The target was an SRPBCC family protein from Actinomycetes, possibly a single domain of it.

Target sequence: MSEILVEETVDRPIGAVWAVVSDVTGHRLPLTHVTTDPGEPGVGWRFAGVTALGPLRFTDSMVVTRWTPPSPERPDYAEYAVVKTGRLLSGWAEVTLESVAAARTTVRWREEIVVHPYALGRLAAPLTDRAVRAMFRRAVAEMLSRA

Starting antibody Fv, numbered sequentially along each chain: VH: EVQLQESGPSLVKPSQTLSLTCSVTGDSVTSEGWSWIRKFPGNKLEYMGYIRASGRTYYHPSLKSRISITRDTSKNQYYLQLNSVTTEDTATYYCASSGLSVWGAGTTVTVSS VL: DIVLTQSPATLSVTPGDSVSLSCRASQSVDFDLHWYQQKSHESPRLLIKYALALLSGIPSRFSGSGSGTDFTLSINSVETEDFGMYFCQQSKGLSKTFGGGTKLEIK

The predicted pose of the binder on its target:
């Protein structure tokens, strides 16, 4: 699957946007819930999205590879990154935030997902790249609406 | 799909300013960060600097007194200027997305009298 | 600056061999290390992001491992199209830096 980019600009300060996008438990995909390591996120922190389709479960495991909240040294920028560590899915995601005005933040969410064919052939609904991108854009937009 | 193409002189004299242009197609120059990288004879790569989507820049410390990266949104281009060049600036220059996933073809610049 | 030291400088192999290329950082870069291939007369190509993540369209014979200061790019059963230069690059520090490269050549 090719790279997906979602770019949204919201009328909120960077700290408010960070609080929403960096909370992986606030993810709102159908039939999916999130499990996490204890403690605060940071490099090496693991989390997983668990999707249930009837009796079958898919686990999308991730580890944080970059974690840069807004800081006094760099108040106009924040980012985090993850890689997928499970057998069924591989790939990466990057989320960057940049202030374009005092109360206006641009979010860029880049993601590439590689699906191992033998693991999902029976359970995947046939989805086009367009449908997957539309779902992803909607999920990001809904997340940002809570900022 | 995003494509990048470098253009500019292939020969520059010492002490002059090297000026290169990167033409961006398939995306807006303001929607992402863009970088300049060079490869010296001997296959050594140097990340020279980048311009973020906001217009803010970062430069490698060894170049910061001589380098400028700018952009022009009306032409959808971004630029490298490197002042006071010497023969040691002879290299192949690449433009690329700041995450280095998309690269231009490269342009070879020789600094010689 | 964070210095990346790649070894060996040159690796001569026969197609079908499996190889490992090393990149060592002067200080921890966590997972913020990326691998590129550059063939003659081509631009660099991103192979692996964040030490571990193989990009879409890259053959599965490529894999990456490591974290912190020691990283490995592995090629299982080298093919003739794999010959060229391989570079590691870190983005943990304020200055992004490249390793010196490993040349993979036919024996």
């Amino acid at each position: 699957m090719s790279e997906i980019l979602v770019e949204e600009t919201v009328d909120r300060p960077i700290g408010a946007v960070w609080a929403v996008v960096s909370d992986v438990t606030g993810h709102r995909l159908p039939l999916t819930h999130v499990t996490t390591d204890p403690g605060e996120p940071g490099v090496g922190w693991r989390f997983a999205g668990v999707t249930a389709l009837g009796p079958l479960r898919f686990t999308d495991s991730m580890v944080v590879t970059r974690w840069t909240p807004p800081s006094p040294e760099r108040p106009d920028y924040a980012e985090y990154a993850v890689v997928k560590t499970g057998r069924l899915l591989s790939g990466w995601a990057e989320v960057t935030l940049e202030s374009v005005a005092a109360a206006r933040t641009t979010v860029r969410w880049r993601e590439e997902i590689v699906v191992h064919p033998y693991a999902l052939g029976r359970l995947a609904a046939p989805l086009t790249d367009r449908a997957v991108r539309a779902m992803f854009r909607r999920a990001v937009a809904e997340m940002l609406s809570r900022a | 799909e995003v494509q990048l193409q470098e253009s500019g002189p292939s020969l520059v004299k010492p002490s002059q300013t090297l000026s290169l242009t990167c033409s961006v197609t398939g995306d807006s120059v303001t929607s992402e960060g863009w970088s300049w990288i060079r490869k010296f004879p001997g296959n050594k790569l140097e990340y020279m600097g980048y311009i973020r989507a906001s217009g803010r820049t970062y430069y490698h410390p060894s170049l910061k007194s001589r380098i400028s990266i700018t952009r022009d949104t009306s032409k959808n281009q971004y630029y490298l200027q490197l002042n006071s060049v010497t023969t040691e600036d002879t290299a192949t220059y690449y433009c690329a997305s700041s995450g280095l996933s998309v690269w231009g073809a490269g342009t070879t610049v020789t600094v010689s009298s | 600056d964070i210095v990346l030291t790649q070894s060996p400088a040159t690796l001569s192999v026969t197609p079908g061999d499996s190889v490992s290329l090393s990149c060592r950082a002067s200080q921890s870069v966590d997972f913020d290390l990326h691998w590129y291939q550059q063939k003659s007369h081509e631009s660099p190509r991103l192979l692996i992001k964040y030490a571990l993540a193989l990009l879409s369209g890259i053959p599965s014979r490529f894999s990456g491992s490591g974290s912190g200061t020691d990283f490995t790019l592995s090629i299982n059963s080298v093919e003739t199209e794999d010959f060229g230069m391989y570079f590691c690059q870190q983005s943990k520090g304020l200055s992004k830096t490249f390793g010196g490269g490993t040349k993979l050549e036919i024996k």

All structures and changes in binding described here were computed, and none was confirmed by measurement.

The first variant combined light-chain D30G and Y50R. D30, in CDR-L1, had rested against the target's V43. Y50, in CDR-L2, had lain across target T65, R66, A81, V83 and E94, hydrogen bonding to R66 and E94. The variant was predicted to be a much weaker binder than the starting design, which remained the working design. It could not be placed reliably on the target. Arginine probably fitted poorly where a flat ring had sat beside target R66, although the glycine may have contributed.

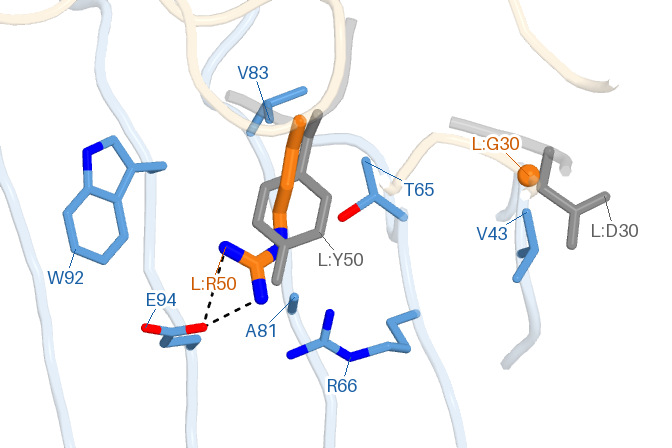
Light-chain Y50R and D30G near target V43, T65, R66 and E94, with old side chains in gray, new ones in orange and target residues in blue. Throughout, dashed lines are the polar contacts of just the one model drawn; a bond that most other predictions lack is treated as absent in the text.

Light-chain F31Y added a hydroxyl to a CDR-L1 ring that packed against target V43 and T65. The mutation left the antibody an equally good binder in the prediction and was not kept. Tyrosine touched the same two residues, suggesting that the ring did the work and the hydroxyl added little.

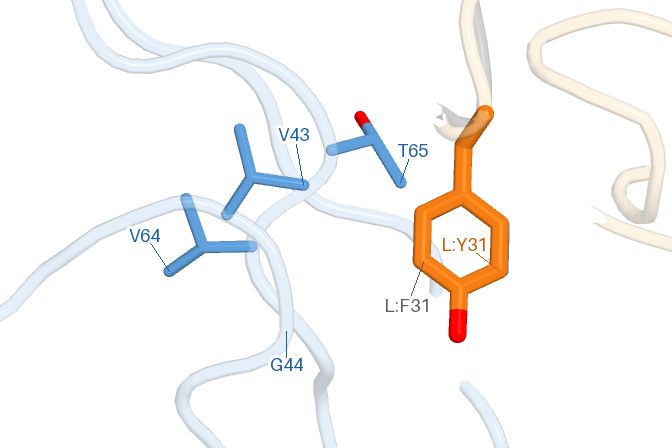
Light-chain F31Y beside target V43 and T65.

Heavy-chain E32D and R56S were tried with light-chain L55M. E32, in CDR-H1, had formed a salt bridge with target R110, and R56, in CDR-H2, had formed salt bridges with target D76 and E98. L55, in CDR-L2, had only grazed target W92 and E112. The set amounted to a large downgrade in predicted binding and was dropped. No dependable binding mode emerged. Removing arginine's charge from an acidic patch was a plausible cause, but the three effects could not be separated.

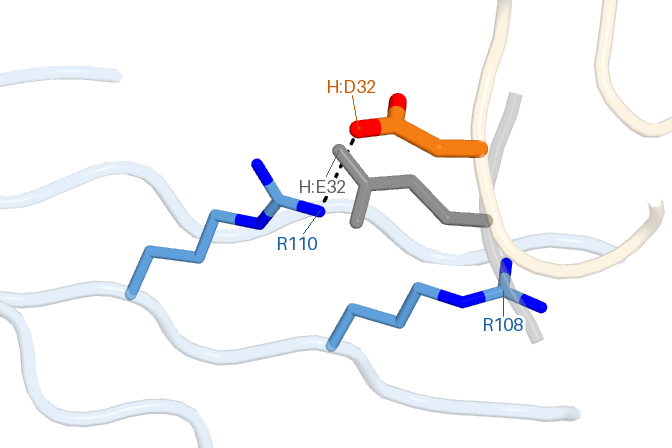
Heavy-chain E32D near target R108 and R110.

Light-chain F31Q, Y50E and L55H replaced the ring on target V43 and T65, the ring spanning target T65 to E94, and the leucine near target W92. This form was predicted to perform far worse than the working design and was set aside. Its position on the target was uncertain. Two aromatic surfaces had been lost, and the new glutamate may also have been repelled by target E94.

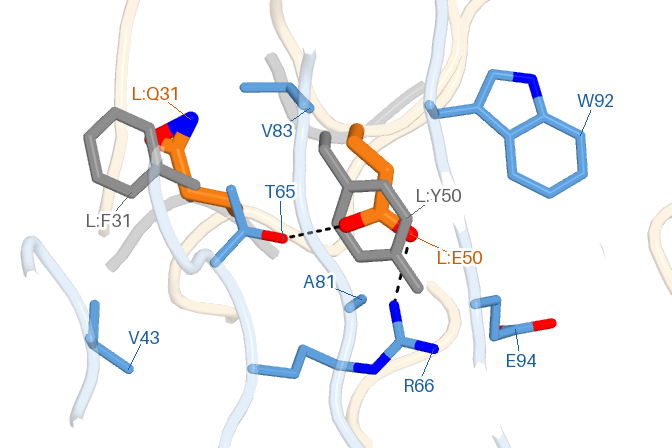
Light-chain Y50E and F31Q around target V43, T65, R66 and E94.

Heavy-chain S54T altered a CDR-H2 serine that touched target E98 and hydrogen bonded to it. The variant was classed as roughly affinity-preserving in the computation, and serine stayed. Threonine kept both interactions, so a small hydroxyl side chain appeared sufficient with or without the extra methyl.

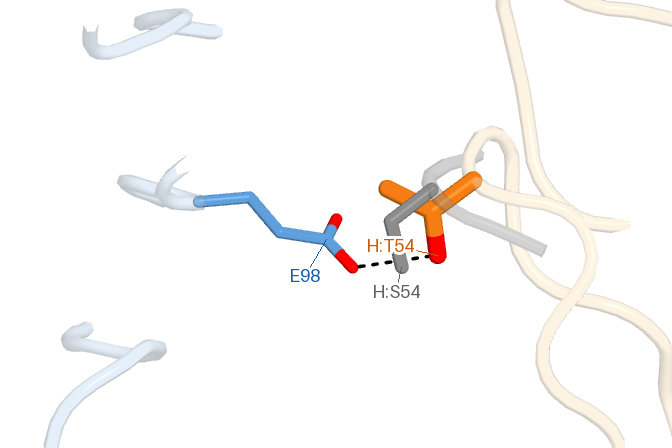
Heavy-chain S54T beside target E98.

Another variant joined heavy-chain R56I to light-chain F31L and L55Y. The original residues had, respectively, paired with target D76 and E98, covered target V43 and T65, and brushed target W92 and E112. It was modelled as a much weaker binder than the working design and was discarded. No trustworthy complex was obtained. Isoleucine could not replace the arginine's salt bridges, but either light-chain mutation could also have been responsible.

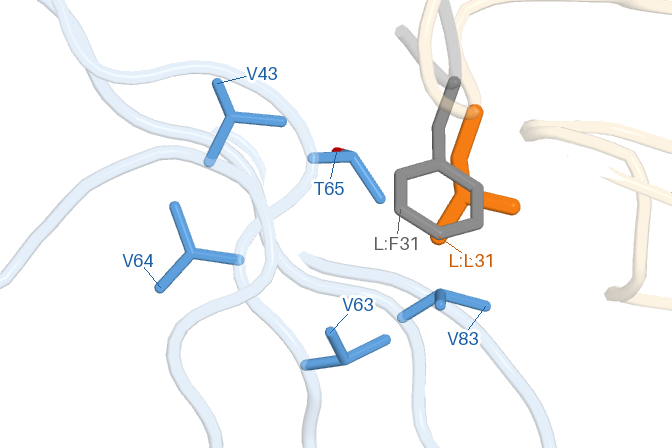
Light-chain F31L near target V43, T65 and V83.

Heavy-chain S54K was paired with light-chain D32S. S54 had hydrogen bonded to target E98, while D32, in CDR-L1, had formed a salt bridge with target R66. The pair left the antibody a far weaker predicted binder and was not adopted. K54 gained a salt bridge with target D76 and still touched E98, but lost the hydrogen bond. Light-chain S32 and the backbone of light-chain S91 hydrogen bonded to target R66, while light-chain Y50 lost contact with it. The new salt bridge apparently did not make up for what was lost, perhaps because lysine crowded heavy-chain R52 and R56, which already engaged D76.

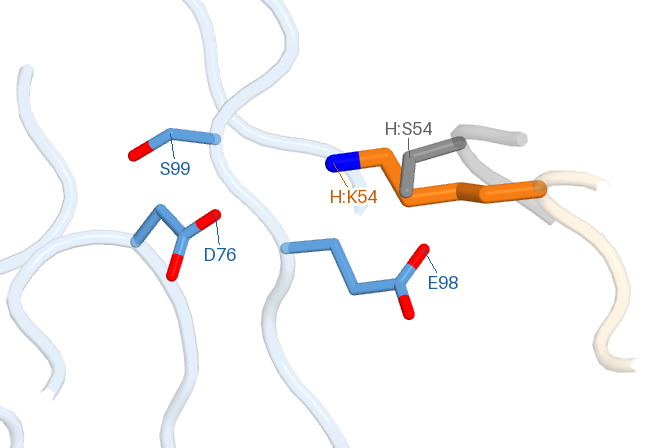
Heavy-chain S54K beside target D76, E98 and S99.

Light-chain Y50H changed only the tyrosine that covered target T65, R66, A81, V83 and E94. It was a severe downgrade to computed binding, and tyrosine was retained. The model found no convincing placement. Histidine is aromatic but smaller and more polar, so the site probably needed tyrosine's broad ring, the reach of its hydroxyl, or both.

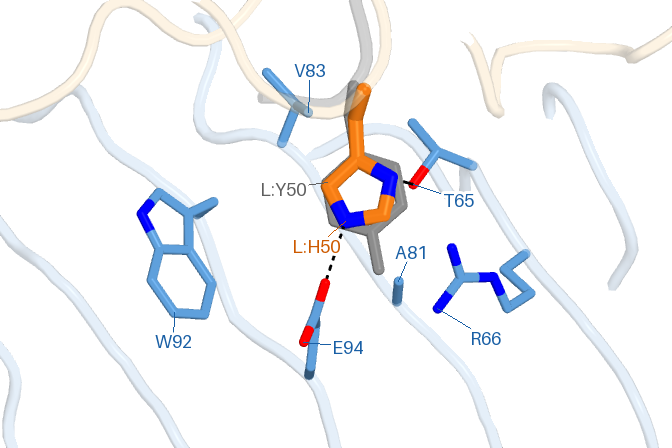
Light-chain Y50H among target T65, R66, A81, V83 and E94.

Light-chain L55F enlarged the leucine that made only glancing contact with target W92 and E112. This form was expected to perform far worse than the working design and was not kept. Its binding mode was unresolved, and leucine's sparse contacts did not explain the loss. Leucine may have supported the shape of CDR-L2, which would also fit the poor predictions for variants carrying methionine, histidine or tyrosine here.

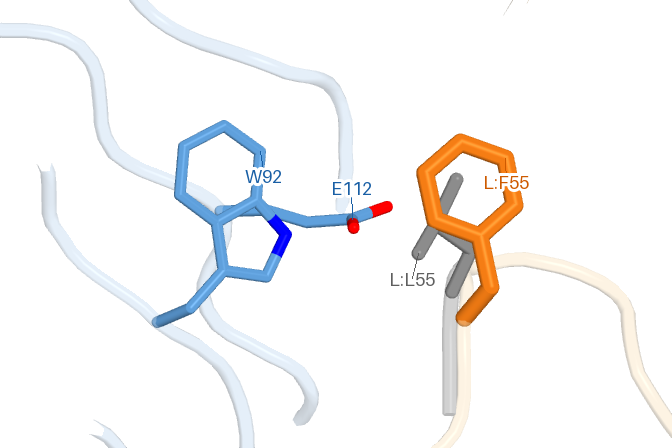
Light-chain L55F near target W92 and E112.

Heavy-chain R52H came with light-chain Y50I. R52, in CDR-H2, had formed salt bridges with target D76 and E98 and packed against Y77, though it lay close to the like-charged target R74. Y50 had covered the target surface around A81 and V83. The variant was classed as strongly affinity-lowering in the prediction and was dropped. It had no reliable orientation on the target. Mostly neutral histidine probably could not sustain the salt bridges, and isoleucine lacked both ring and hydroxyl, so either might have been enough.

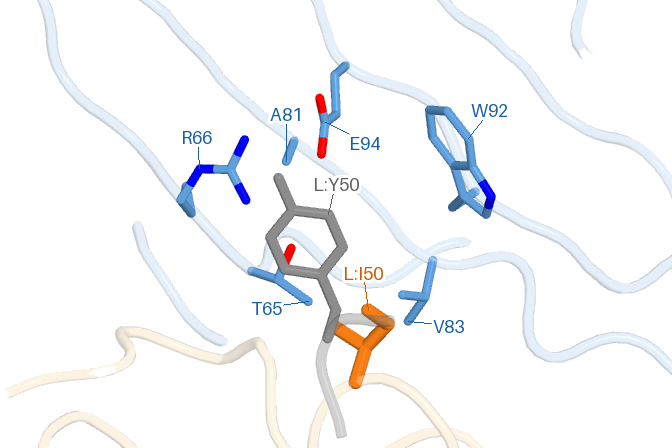
Light-chain Y50I among target T65, R66, A81, V83 and E94.

Light-chain K49F and L52K changed a framework lysine that lay against target W92 and formed a salt bridge with E94, and a CDR-L2 leucine that touched target V83. The result was a much weaker predicted binder, and the working design stood. The complex could not be modelled with confidence. The likely trouble was a double mismatch, with a nonpolar ring facing an acid and a charge facing a valine.

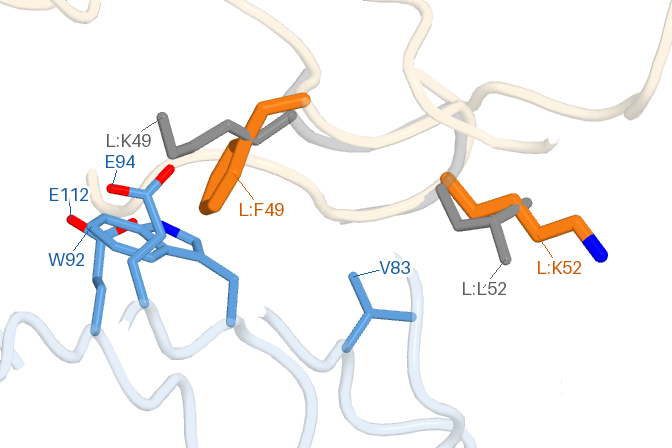
Light-chain K49F and L52K, laid onto the earlier design's pose, near target V83, W92 and E94.

Heavy-chain E32D and Y50H were combined with light-chain D32S. E32 had paired with target R110 and D32 with target R66, while this Y50, in CDR-H2, had no consistent target contact. The three left the antibody a stronger predicted binder, and the variant became the working design. Heavy-chain D32 kept the R110 salt bridge, and H50 still made no steady contact. Target R66 hydrogen bonded to light-chain S32 and the backbone of light-chain S91, and no longer to light-chain Y50. These contacts did not clearly explain the gain, and no single mutation could be credited. Since E32D and D32S had each appeared in a poorly scoring variant, their partners there now looked the likelier culprits.

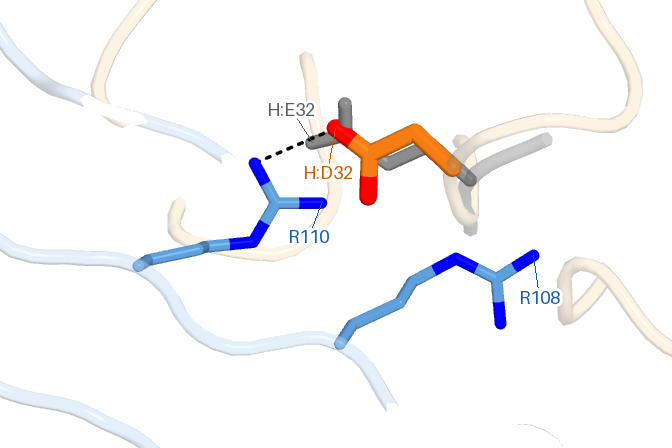
Heavy-chain E32D beside target R108 and R110.

On that background, heavy-chain A53I was tried with light-chain D30Q. A53, in CDR-H2, had scarcely reached target E98, and D30 had rested on target V43. The pair was an upgrade to predicted binding and was carried forward. I53 packed against target T106 and R108, the backbones of I53 and heavy-chain S54 gained hydrogen bonds to target E98, and Q30 kept the V43 contact. Isoleucine probably filled unused space and steadied the loop, although removing a charge beside V43 may also have helped.

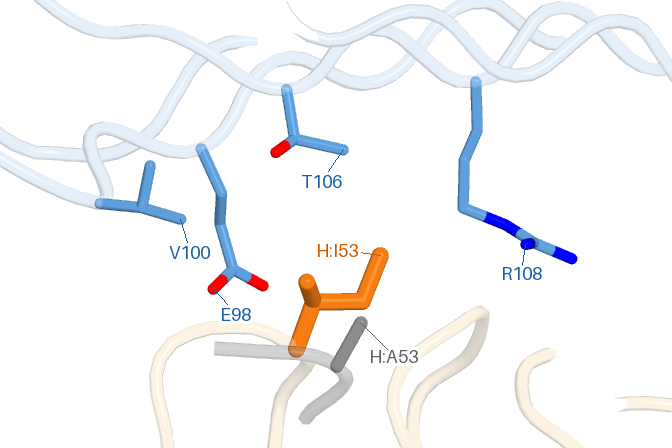
Heavy-chain A53I among target E98, V100, T106 and R108.

Heavy-chain G99K put a side chain on a CDR-H3 position that had made no lasting target contact. This form was predicted to perform better than the working design and replaced it. K99 formed a salt bridge with target E79 and lay against E94, which light-chain K49 now packed against as well. The long, positive side chain probably helped by reaching an acid that had lacked a partner on the antibody.

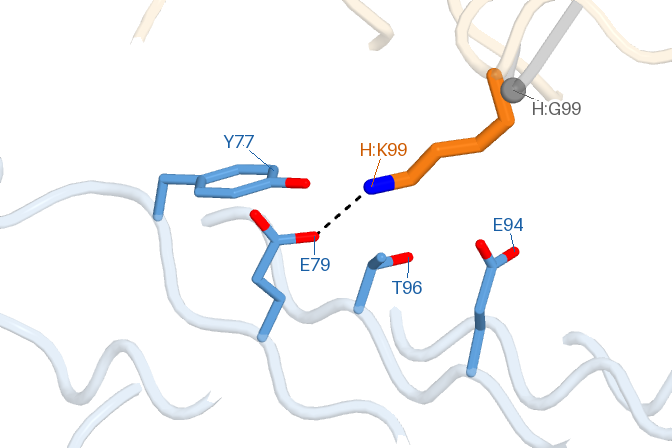
Heavy-chain G99K near target Y77, E79, E94 and T96.

That variant was the best overall, carrying heavy-chain E32D, Y50H, A53I and G99K and light-chain D30Q and D32S. It was predicted to bind far better than the starting design, with a confidently modelled interface in which heavy-chain D32 paired with target R108 rather than R110.

Final design: VH: EVQLQESGPSLVKPSQTLSLTCSVTGDSVTSDGWSWIRKFPGNKLEYMGHIRISGRTYYHPSLKSRISITRDTSKNQYYLQLNSVTTEDTATYYCASSKLSVWGAGTTVTVSS VL: DIVLTQSPATLSVTPGDSVSLSCRASQSVQFSLHWYQQKSHESPRLLIKYALALLSGIPSRFSGSGSGTDFTLSINSVETEDFGMYFCQQSKGLSKTFGGGTKLEIK

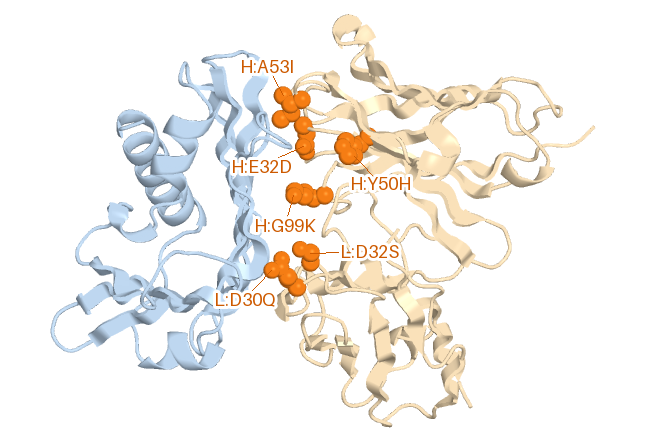
The whole final complex, with the target in pale blue, the antibody in pale orange and the side chains that differ from the start as orange spheres.

For this target, the predictions favored positive side chains facing the acidic residues: heavy-chain R52 and R56 at target D76 and E98, heavy-chain K99 at E79, and light-chain K49 at E94. Of these, only K99 was tested alone. They also favored tyrosine at light-chain 50, phenylalanine or tyrosine at light-chain 31 over target V43 and T65, and leucine at light-chain 55. Near target E98, they favored serine or threonine at heavy-chain 54 and, less certainly, a larger hydrophobic residue at 53. An acid at heavy-chain 32 suited target R108 and R110, whereas neutral hydrogen bonds from light-chain S32 and the CDR-L3 backbone sufficed for target R66.

The predictions argued most directly against histidine at light-chain 50 and phenylalanine at light-chain 55. Evidence from combined mutations also disfavored other replacements at those positions, removing the basic residues above, and placing lysine at heavy-chain 54 or light-chain 52.